# Fitting an antibody Fv to a cyclophilin-like domain

How can an antibody grip a surface rich in small, polar residues? This site, on a cyclophilin-like domain-containing protein from Bacillota, combines strands bearing serine, arginine and aromatic side chains with loops rich in glycine and asparagine. A binder must find nonpolar contact while replacing the hydrogen bonds to water that it displaces.

Target sequence: MKYYINDTLVPVIWEDNASTRSLMEDVSEGDMVISMSRYGGNEQVGSLRKQYRSNDKQMTTHNGDIVLYNSNNLVVFYGSNSWAYTKLGKIDLPEQEVTDLLSNEDVIITIKK

Starting Fv: VH: QVQLVQSGAEVKKPGASVKVSCKASGYTLDSIQISWVRQAPGQGIEWMGWIRTNVDVINYAQKVQGRVTMTTDRSTSTAYMDLRSLRSDDTAVYYCAREKLSTKKDGNSDTGMEVWGQGTTVTVSS VL: DVVMTQSPLSLPVTLGQPASISCRSSQSLVNGDGQNFLNWFQQRPGQSPRRLIYKASNRDSGVPDRFSGSGSGTDFTLKISRVEAEDVGFYYCMQNFHHQLTFGGGTKVEIK

Computed backbone of the complex, before any changes:
């Protein structure tokens, strides 16, 4: 899967789990476009507009982590938080680049096959 | 002057539903977070969820997940909280509260429930 | 859930004397920029809650300067430098850093 922050393609190391497989199935049917909103000066949150299969585990997230929250929200971090999430993947860029892409404005995430 | 005006008190039987409204005056529902909380008689405050109007992101409290729906109507500047399958322990005063969402980097977003409605008493009697 | 523990639960004070309320979080409320997502609310008898302090130490417009907030991470304090009769009521801390927002159990401030 290809992951865009606004118009910028970023490399992602994807997890292989039921959630990411379900996302891949939906993305093969058409591009996924998600309007995001900054939360806590720490992360971007957006609705996936449907429930996905999840396996939430208590974790501490770090810069670049991509998670599923509450089975229906995409969350991408440029900071750290501790909560029960299903990990989807991690952006494979230096932390400062991730912060520059995510911290300055509410972004649009696009996921393509 | 920003004001949140809620709908009137309601008396319901167990198993019924209630829909509480929260009308904003003096501004539109653009780029705000509306939170819903409740306070049972003689008890503290319990968060029920919030909705962000700019992206329609909704975050429900786990305790009420599956029983609650939060919506907005921008044409009337009104937010709604619909609680279903009511139980006697849902008896409470329900409040809406709002905060503005910052479009700037400076981090004045998520300031937490800046403006509150007057409250709506919901009584669930068995 | 993030547990917010307030102390004391009941705080009788003499008019004109200071009051101090503690709030402890079971998890850190600070982000990478050093912002603490801890808020203080006042609820006077028969009224809706009113926000006093946001992000640990920022006083809302119209809140008297006798109210101050401090703390970081997991330990936070609300102080009233000189209690007035209008300060009677309940005080709640609330965290909005973690995805499930939680309030402390409240502290009743009353004049003895």
């Amino acid at each position: 899967m290809k992951y865009y922050i606004n118009d910028t393609l970023v490399p992602v190391i994807w997890e292989d789990n039921a959630s990411t497989r379900s996302l891949m199935e939906d993305v093969s049917e058409g591009d996924m476009v998600i309007s995001m909103s900054r939360y806590g000066g720490n992360e971007q949150v957006g609705s996936l507009r449907k429930q996905y299969r999840s396996n939430d585990k208590q974790m501490t997230t770090h810069n670049g982590d991509i998670v599923l929250y509450n089975s229906n929200n995409l969350v991408v971090f440029y900071g750290s938080n501790s909560w029960a999430y299903t990990k989807l993947g991690k952006i494979d860029l230096p932390e400062q680049e991730v912060t520059d892409l995510l911290s300055n404005e509410d972004v649009i995430i696009t996921i393509k096959k | 002057q920003v004001q949140l005006v809620q709908s009137g008190a309601e008396v319901k039987k167990p198993g019924a539903s209630v829909k509480v409204s929260c009308k904003a005056s003096g501004y539109t529902l653009d780029s705000i977070q509306i939170s819903w909380v409740r306070q049972a008689p003689g008890q503290g405050i319990e968060w029920m969820g919030w909705i962000r109007t700019n992206v329609d992101v909704i975050n429900y409290a786990q305790k009420v997940q599956g029983r609650v729906t939060m919506t907005t109507d921008r044409s009337t500047s009104t937010a709604y909280m619909d609680l279903r399958s009511l139980r006697s322990d849902d008896t409470a005063v329900y409040y809406c509260a709002r905060e503005k969402l910052s479009t700037k980097k400076d981090g004045n977003s998520d300031t937490g429930m800046e403006v509150w409605g007057q409250g709506t008493t919901v009584t669930v009697s068995s | 859930d993030v547990v917010m523990t307030q102390s004391p639960l009941s705080l009788p004070v003499t008019l004109g004397q200071p009051a101090s309320i503690s709030c402890r979080s079971s998890q850190s409320l600070v982000n990478g920029d050093g912002q603490n997502f801890l808020n203080w609310f006042q609820q006077r008898p028969g009224q809706s809650p009113r926000r006093l302090i946001y992000k640990a130490s920022n006083r809302d417009s119209g809140v008297p300067d006798r109210f101050s907030g401090s703390g970081s991470g997991t330990d936070f304090t609300l102080k009233i430098s000189r209690v007035e009769a209008e300060d009677v009521g309940f005080y709640y801390c609330m965290q909005n850093f973690h995805h499930q927002l939680t309030f402390g159990g409240g502290t009743k401030v009353e004049i003895k």

All structures and binding effects here are computed, not measured, and may be mistaken. Numbering is sequential along each chain. Binder residues are marked VH or VL, and unmarked residues belong to the target. Each variant is built on the running best, initially the starting Fv, and compared with it.

## 1. VH R52Q + VL F37Y

Predicted binding is sharply reduced, and the variant has no reliable placement. In the starting Fv, VH Arg52 of CDR-H2 hydrogen-bonds to Ser37 and the Arg38 backbone while lying against Tyr39. Shorter, neutral glutamine may not span these partners. VL Phe37 of CDR-L1 covers Gly40, where an added hydroxyl might also be awkward.

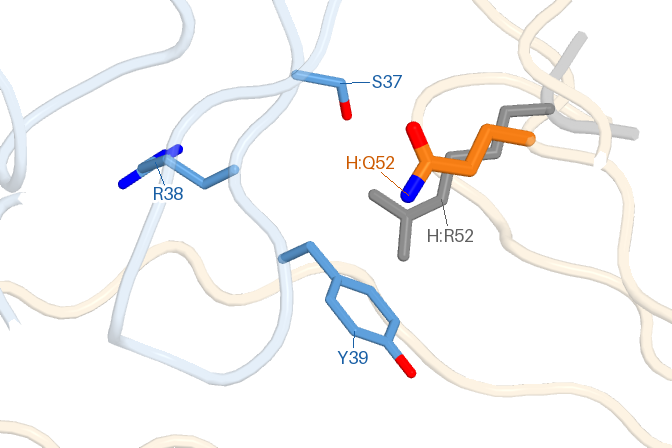
VH R52Q beside Ser37, Arg38 and Tyr39, with the old side chain gray, the new one orange and target residues blue. Throughout, dashed lines are the polar contacts of just the one model drawn; the text counts only contacts that most of the models share.

## 2. VH L101F + D110H + VL F97Y + H99G

This variant ranks far lower, with its position uncertain. Glycine removes the CDR-L3 ring of VL His99, which hydrogen-bonds to Glu43 and Tyr85 and touches Tyr69 and Trp83, probably leaving a gap. The changes also affect VH Asp110 at Tyr39 and Gly40, VL Phe97 at Asn42 and Asn81, and the peripheral VH Leu101.

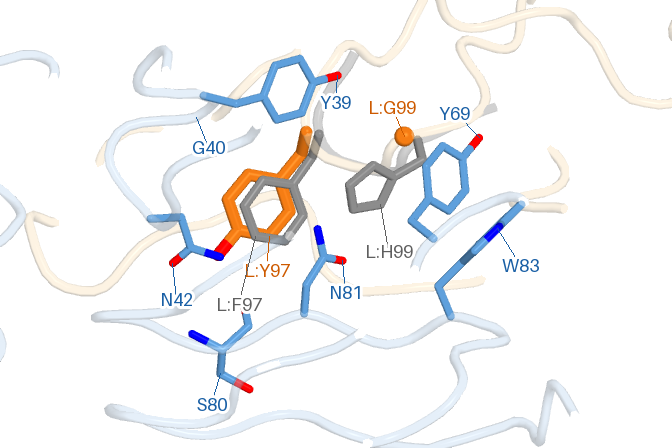
VL F97Y + H99G laid onto the earlier pose, near Tyr39, Asn42, Tyr69, Asn81 and Trp83.

## 3. VH V57N + K105S + D110Q

The modelled interface deteriorates severely, leaving no dependable arrangement. Asparagine puts a polar amide where VH Val57 meets Val45 and Gly46, a plausible mismatch. Serine shortens the VH Lys105 side chain that rests against Asn104, and glutamine alters the group bonding to the Gly40 backbone.

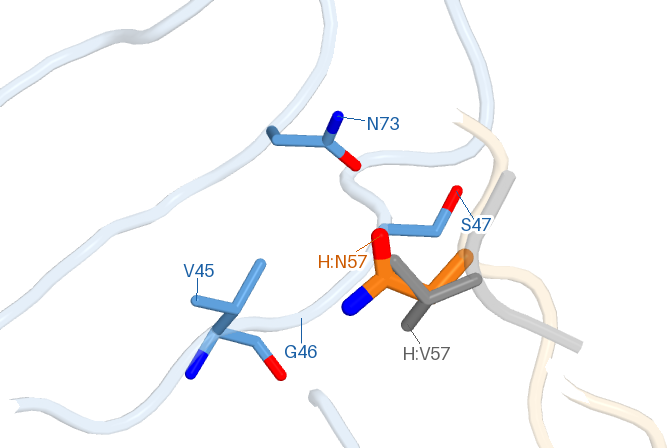
VH V57N laid onto the earlier pose, beside Val45, Gly46, Ser47 and Asn73.

## 4. VH D110Y + VL F37L

Predicted binding is greatly improved, making this the running best. In CDR-H3, VH Tyr110 gives up the aspartate's bond to the Gly40 backbone, but hydrogen-bonds to Arg38 and spreads across Tyr39, Gly40 and Gly41. Glycines leave their backbone exposed, which should suit a flat ring. VL Leu37 retains the Gly40 contact and may leave more room for that ring, though the substitutions are not tested separately.

Elsewhere, VH Val55 reaches Met36 and VH Val57 reaches Ser47, while some hydrogen bonds disappear, including that from VH Asn54 to Asp106.

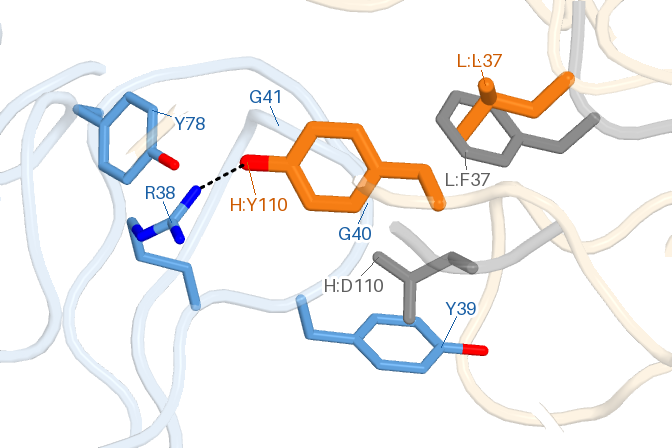
VH D110Y + VL F37L with Arg38, Tyr39, Gly40, Gly41 and Tyr78.

## 5. VH V57L + S102T + K105I + VL N31L

The variant falls far below the running best and cannot be placed with confidence. Leucine cannot reproduce the side-chain hydrogen bond from VL Asn31 of CDR-L1 to the Gly40 backbone. Extra bulk at VH 57 may crowd the Val45–Ser47 stretch. Branching at VH 102 and 105 could also disturb their backbone bonds to Arg38 and Asn104, respectively.

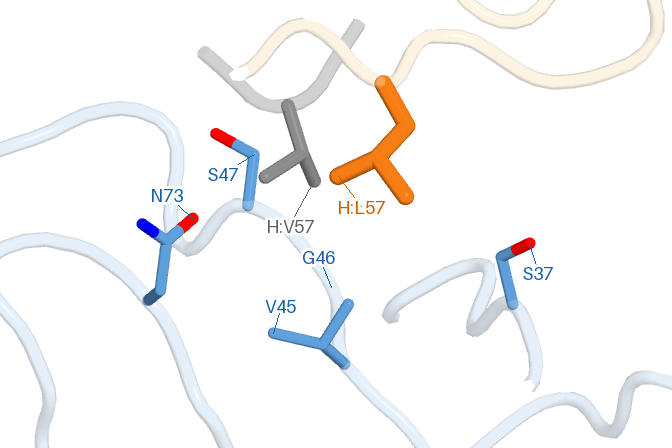
VH V57L near Ser37, Val45, Gly46, Ser47 and Asn73.

## 6. VH Q33F + W50M + VL G32L + H99Y

A large reduction in predicted binding follows, with no trustworthy pose. Methionine removes the broad VH Trp50 ring from Tyr39, which VH Gln33 only grazes. Tyrosine may be too large for the VL His99 site among Glu43, Tyr69 and Tyr85. Leucine could strain the loop where the VL Gly32 backbone bonds to Asn42.

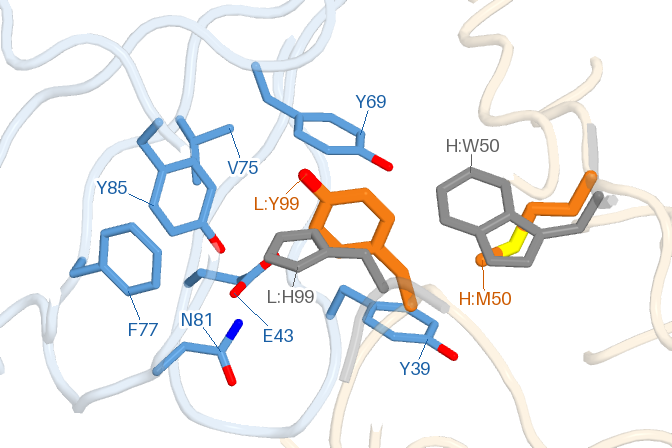
VL H99Y + VH W50M near Tyr39, Glu43, Tyr69 and Tyr85.

## 7. VH N54Q + T103L + VL L37Q

These substitutions rank much lower, and the binding geometry is unresolved. Glutamine lengthens VH Asn54, possibly misplacing its hydrogen bond to Ser37, and makes the VL 37 contact with Gly40 polar. VH Thr103 bonds to Asp106 through backbone atoms alone, so that contact says little about leucine's effect.

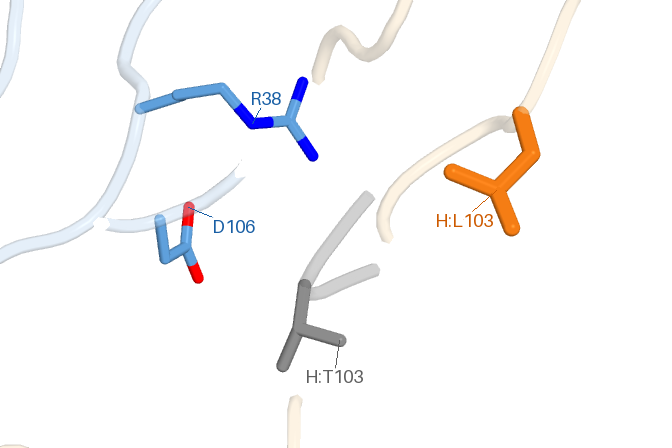
VH T103L laid onto the earlier pose, beside Arg38 and Asp106.

## 8. VH N59P + VL N31V

Here the modelled interface deteriorates greatly, and no convincing pose emerges. Both substitutions remove amides: VH Asn59 of CDR-H2 hydrogen-bonds to Tyr69 and Asn70, and VL Asn31 to the Gly40 backbone. Neither new side chain can do this, and proline may also distort the VH backbone.

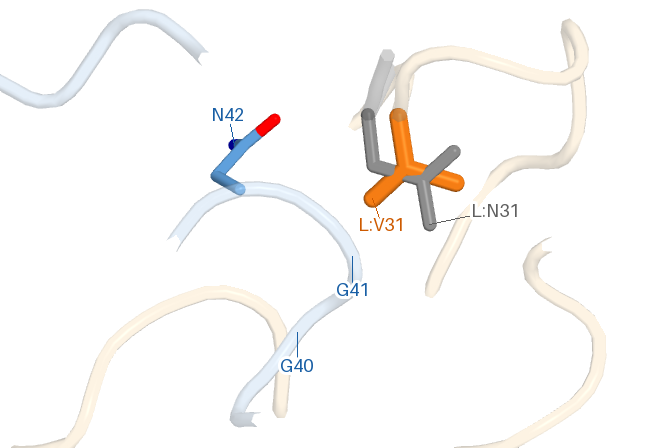
VL N31V laid onto the earlier pose, beside Gly40, Gly41 and Asn42.

## 9. VH D56F + S109N + Y110P

Predicted binding is strongly reduced. VH Pro110 makes no lasting contact, forfeiting the tyrosine's bond to Arg38 and its cover over Tyr39–Gly41. VH Phe56 and VH Asn109 only brush the target, as their predecessors do, so the missing ring is the likeliest cause.

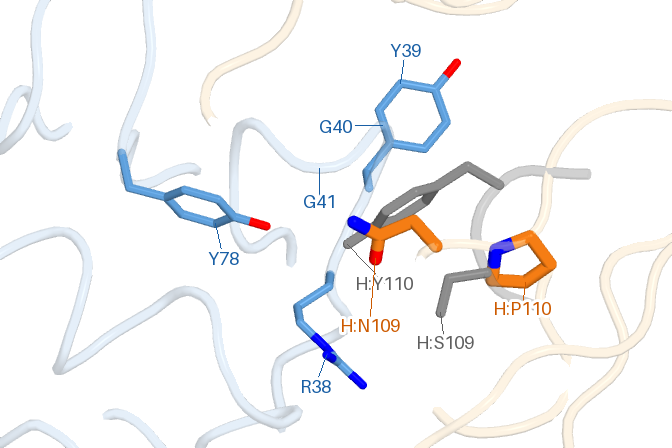
VH Y110P + S109N with Arg38, Tyr39, Gly40 and Gly41.

## 10. VH L101I + T103P + VL N31V + N96Y

The combination ranks far lower. VL Val31 touches Asn42 but loses the Gly40 hydrogen bond, while the unchanged VH Tyr110 loses its hold on Arg38 and Gly41. These losses appear to outweigh a new backbone bond from VH Pro103 to Arg38. VH Ile101 and VL Tyr96 remain marginal contacts.

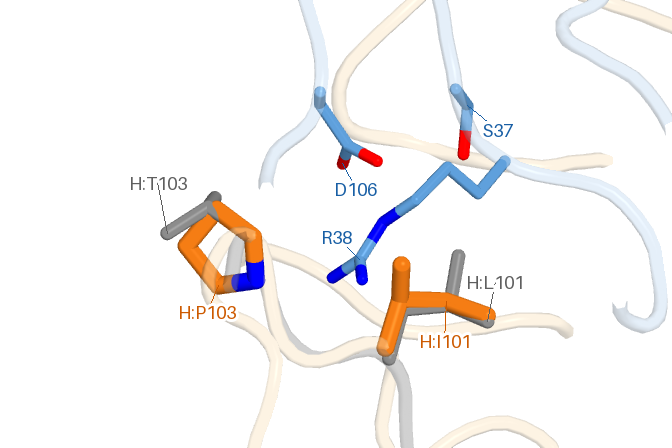
VH T103P + L101I near Ser37, Arg38 and Asp106.

## 11. VH D56G + T103K + VL F97L

The modelled interface improves, and this variant becomes the running best. VH Lys103 keeps the backbone bond to Asp106 and adds one to Arg38. Proline makes the same bonds in variant 10, so they alone do not assure a gain, although lysine's charge may additionally suit Asp106. VL Leu97 meets Gly40 rather than Asn42, and VH Gly56 still only skims Ser47. No substitution can be credited individually.

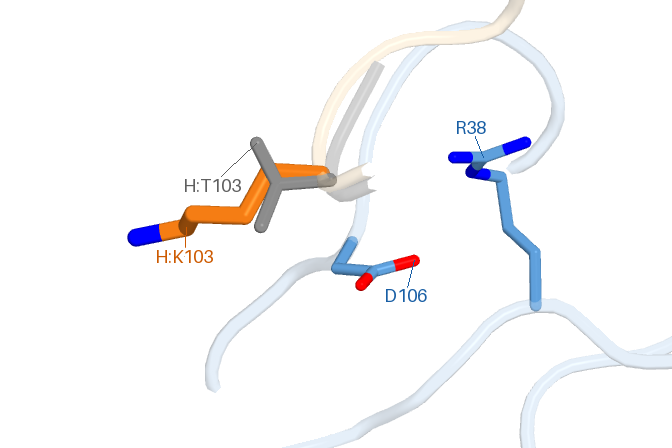
VH T103K beside Arg38 and Asp106.

## 12. VH R52S + N54P + VL N31A

Predicted binding is heavily reduced. VH Ser52 and VH Pro54 make no persistent contacts, removing their predecessors' bonds to Ser37 and Arg38, and VH Val55 loses the Ser35–Ser37 stretch. VL Ala31 still touches Gly41 but cannot replace the amide's bond to Gly40. New CDR-L1 backbone bonds to Gly41 apparently do not compensate.

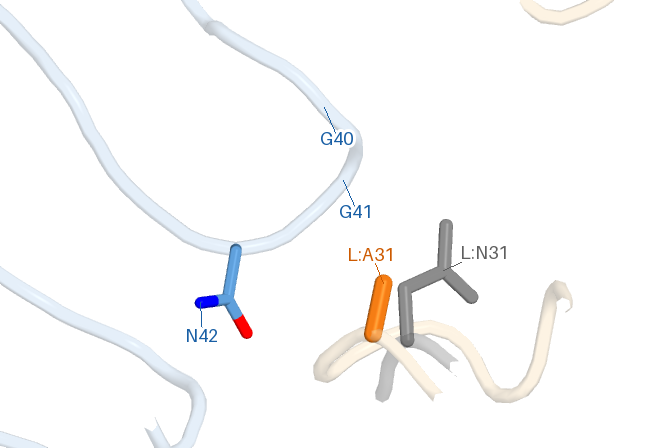
VL N31A beside Gly40, Gly41 and Asn42.

## 13. VH I58T + VL G32S + D33E + H99M

This variant ranks higher and is carried forward. VL Met99 gives up histidine's hydrogen bonds to Glu43, Asn81 and Tyr85 and nestles against Tyr39, Glu43, Val45 and Tyr69. A flexible, nonpolar chain may fill this partly aromatic site better than a rigid ring.

VL Ser32 adds a bond to the Gly41 backbone while keeping the one to Asn42, and the unchanged VL Asn96 and VL Gln100 gain bonds to Tyr39 and Tyr69, respectively. VH Thr58 and VL Glu33 touch only lightly. The gain belongs to the set.

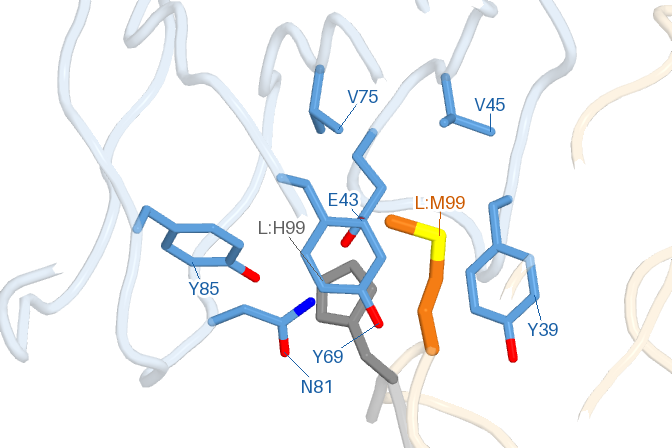
VL H99M among Tyr39, Glu43, Val45, Tyr69, Asn81 and Tyr85.

## 14. VH R52N + Y110I

Predicted binding is reduced. VH Asn52 keeps the bond to Ser37 but no longer reaches Arg38 or Tyr39, and VH Ile110 has no consistent target contact. Polarity alone at the first position and greasiness alone at the second seem insufficient. The VH Lys103 bond to Arg38 also disappears.

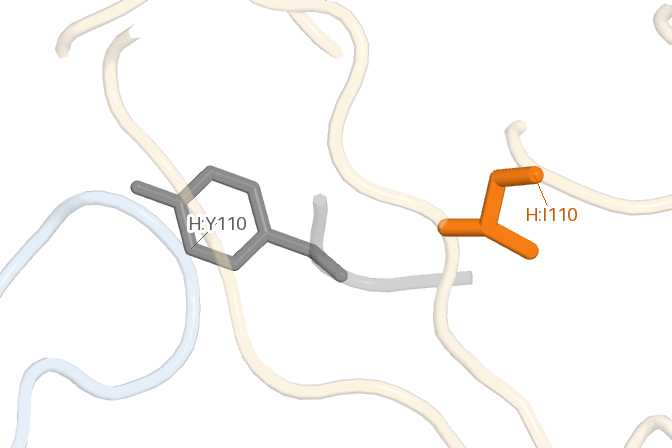
VH Y110I, with the old binder laid onto the new pose and no target residue near enough to draw.

## 15. VH V55Q + VL N31G + E33D

The variant ranks lower. VH Gln55 keeps valine's contacts along Ser35–Ser37 and adds hydrogen bonds to the Met36 backbone and Asp106. However, VL Gly31 loses Gly40 and Gly41, VL Asp33 loses glutamate's faint contacts, and the bonds from VH Asn54 to Ser37 and VH Ser102 to Arg38 vanish. The missing VL amide may matter most, leaving glutamine's own merit open.

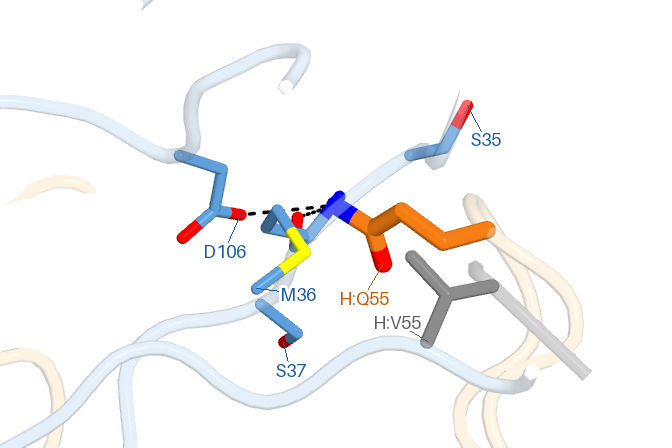
VH V55Q beside Ser35, Met36, Ser37 and Asp106.

## What this target wants from a binder

The overall best is variant 13, which ranks far above the start and has a confidently modelled interface. It carries VH D56G + I58T + T103K + D110Y and VL G32S + D33E + F37L + F97L + H99M.

Final Fv: VH: QVQLVQSGAEVKKPGASVKVSCKASGYTLDSIQISWVRQAPGQGIEWMGWIRTNVGVTNYAQKVQGRVTMTTDRSTSTAYMDLRSLRSDDTAVYYCAREKLSKKKDGNSYTGMEVWGQGTTVTVSS VL: DVVMTQSPLSLPVTLGQPASISCRSSQSLVNSEGQNLLNWFQQRPGQSPRRLIYKASNRDSGVPDRFSGSGSGTDFTLKISRVEAEDVGFYYCMQNLHMQLTFGGGTKVEIK

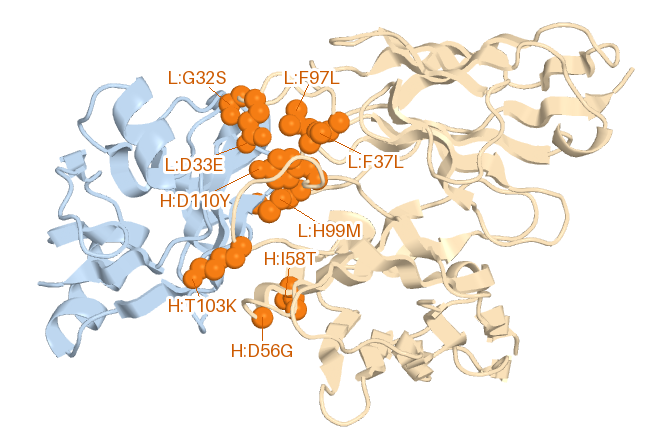
The final complex, with the target pale blue, the binder pale orange and side chains that differ from the start as orange spheres.

Every variant changes several residues, so individual preferences are inferences. The predictions favor surrounding the Ser37–Gly41 segment: a long hydrogen-bond donor at VH Arg52, aromatic surfaces at VH Trp50 and VH Tyr110, and a short amide at VL Asn31. The VH 102–105 backbone supports this by bonding to Arg38, Asn104 and Asp106.

Around that core, the favored design places compact nonpolar groups at VH Val55, VH Val57 and VL Leu37, and flexible VL Met99 between Tyr39, Val45 and Tyr69. Small polar side chains at VH Asn54, VH Asn59 and VL Ser32 supply further hydrogen bonds.

The predictions argue against shortening VH Arg52, replacing VH Tyr110 with an aliphatic residue, or removing the VL Asn31 amide. Every variant that introduces proline also ranks far lower. New hydrogen bonds at the edge do not appear to repay lost contacts at the centre.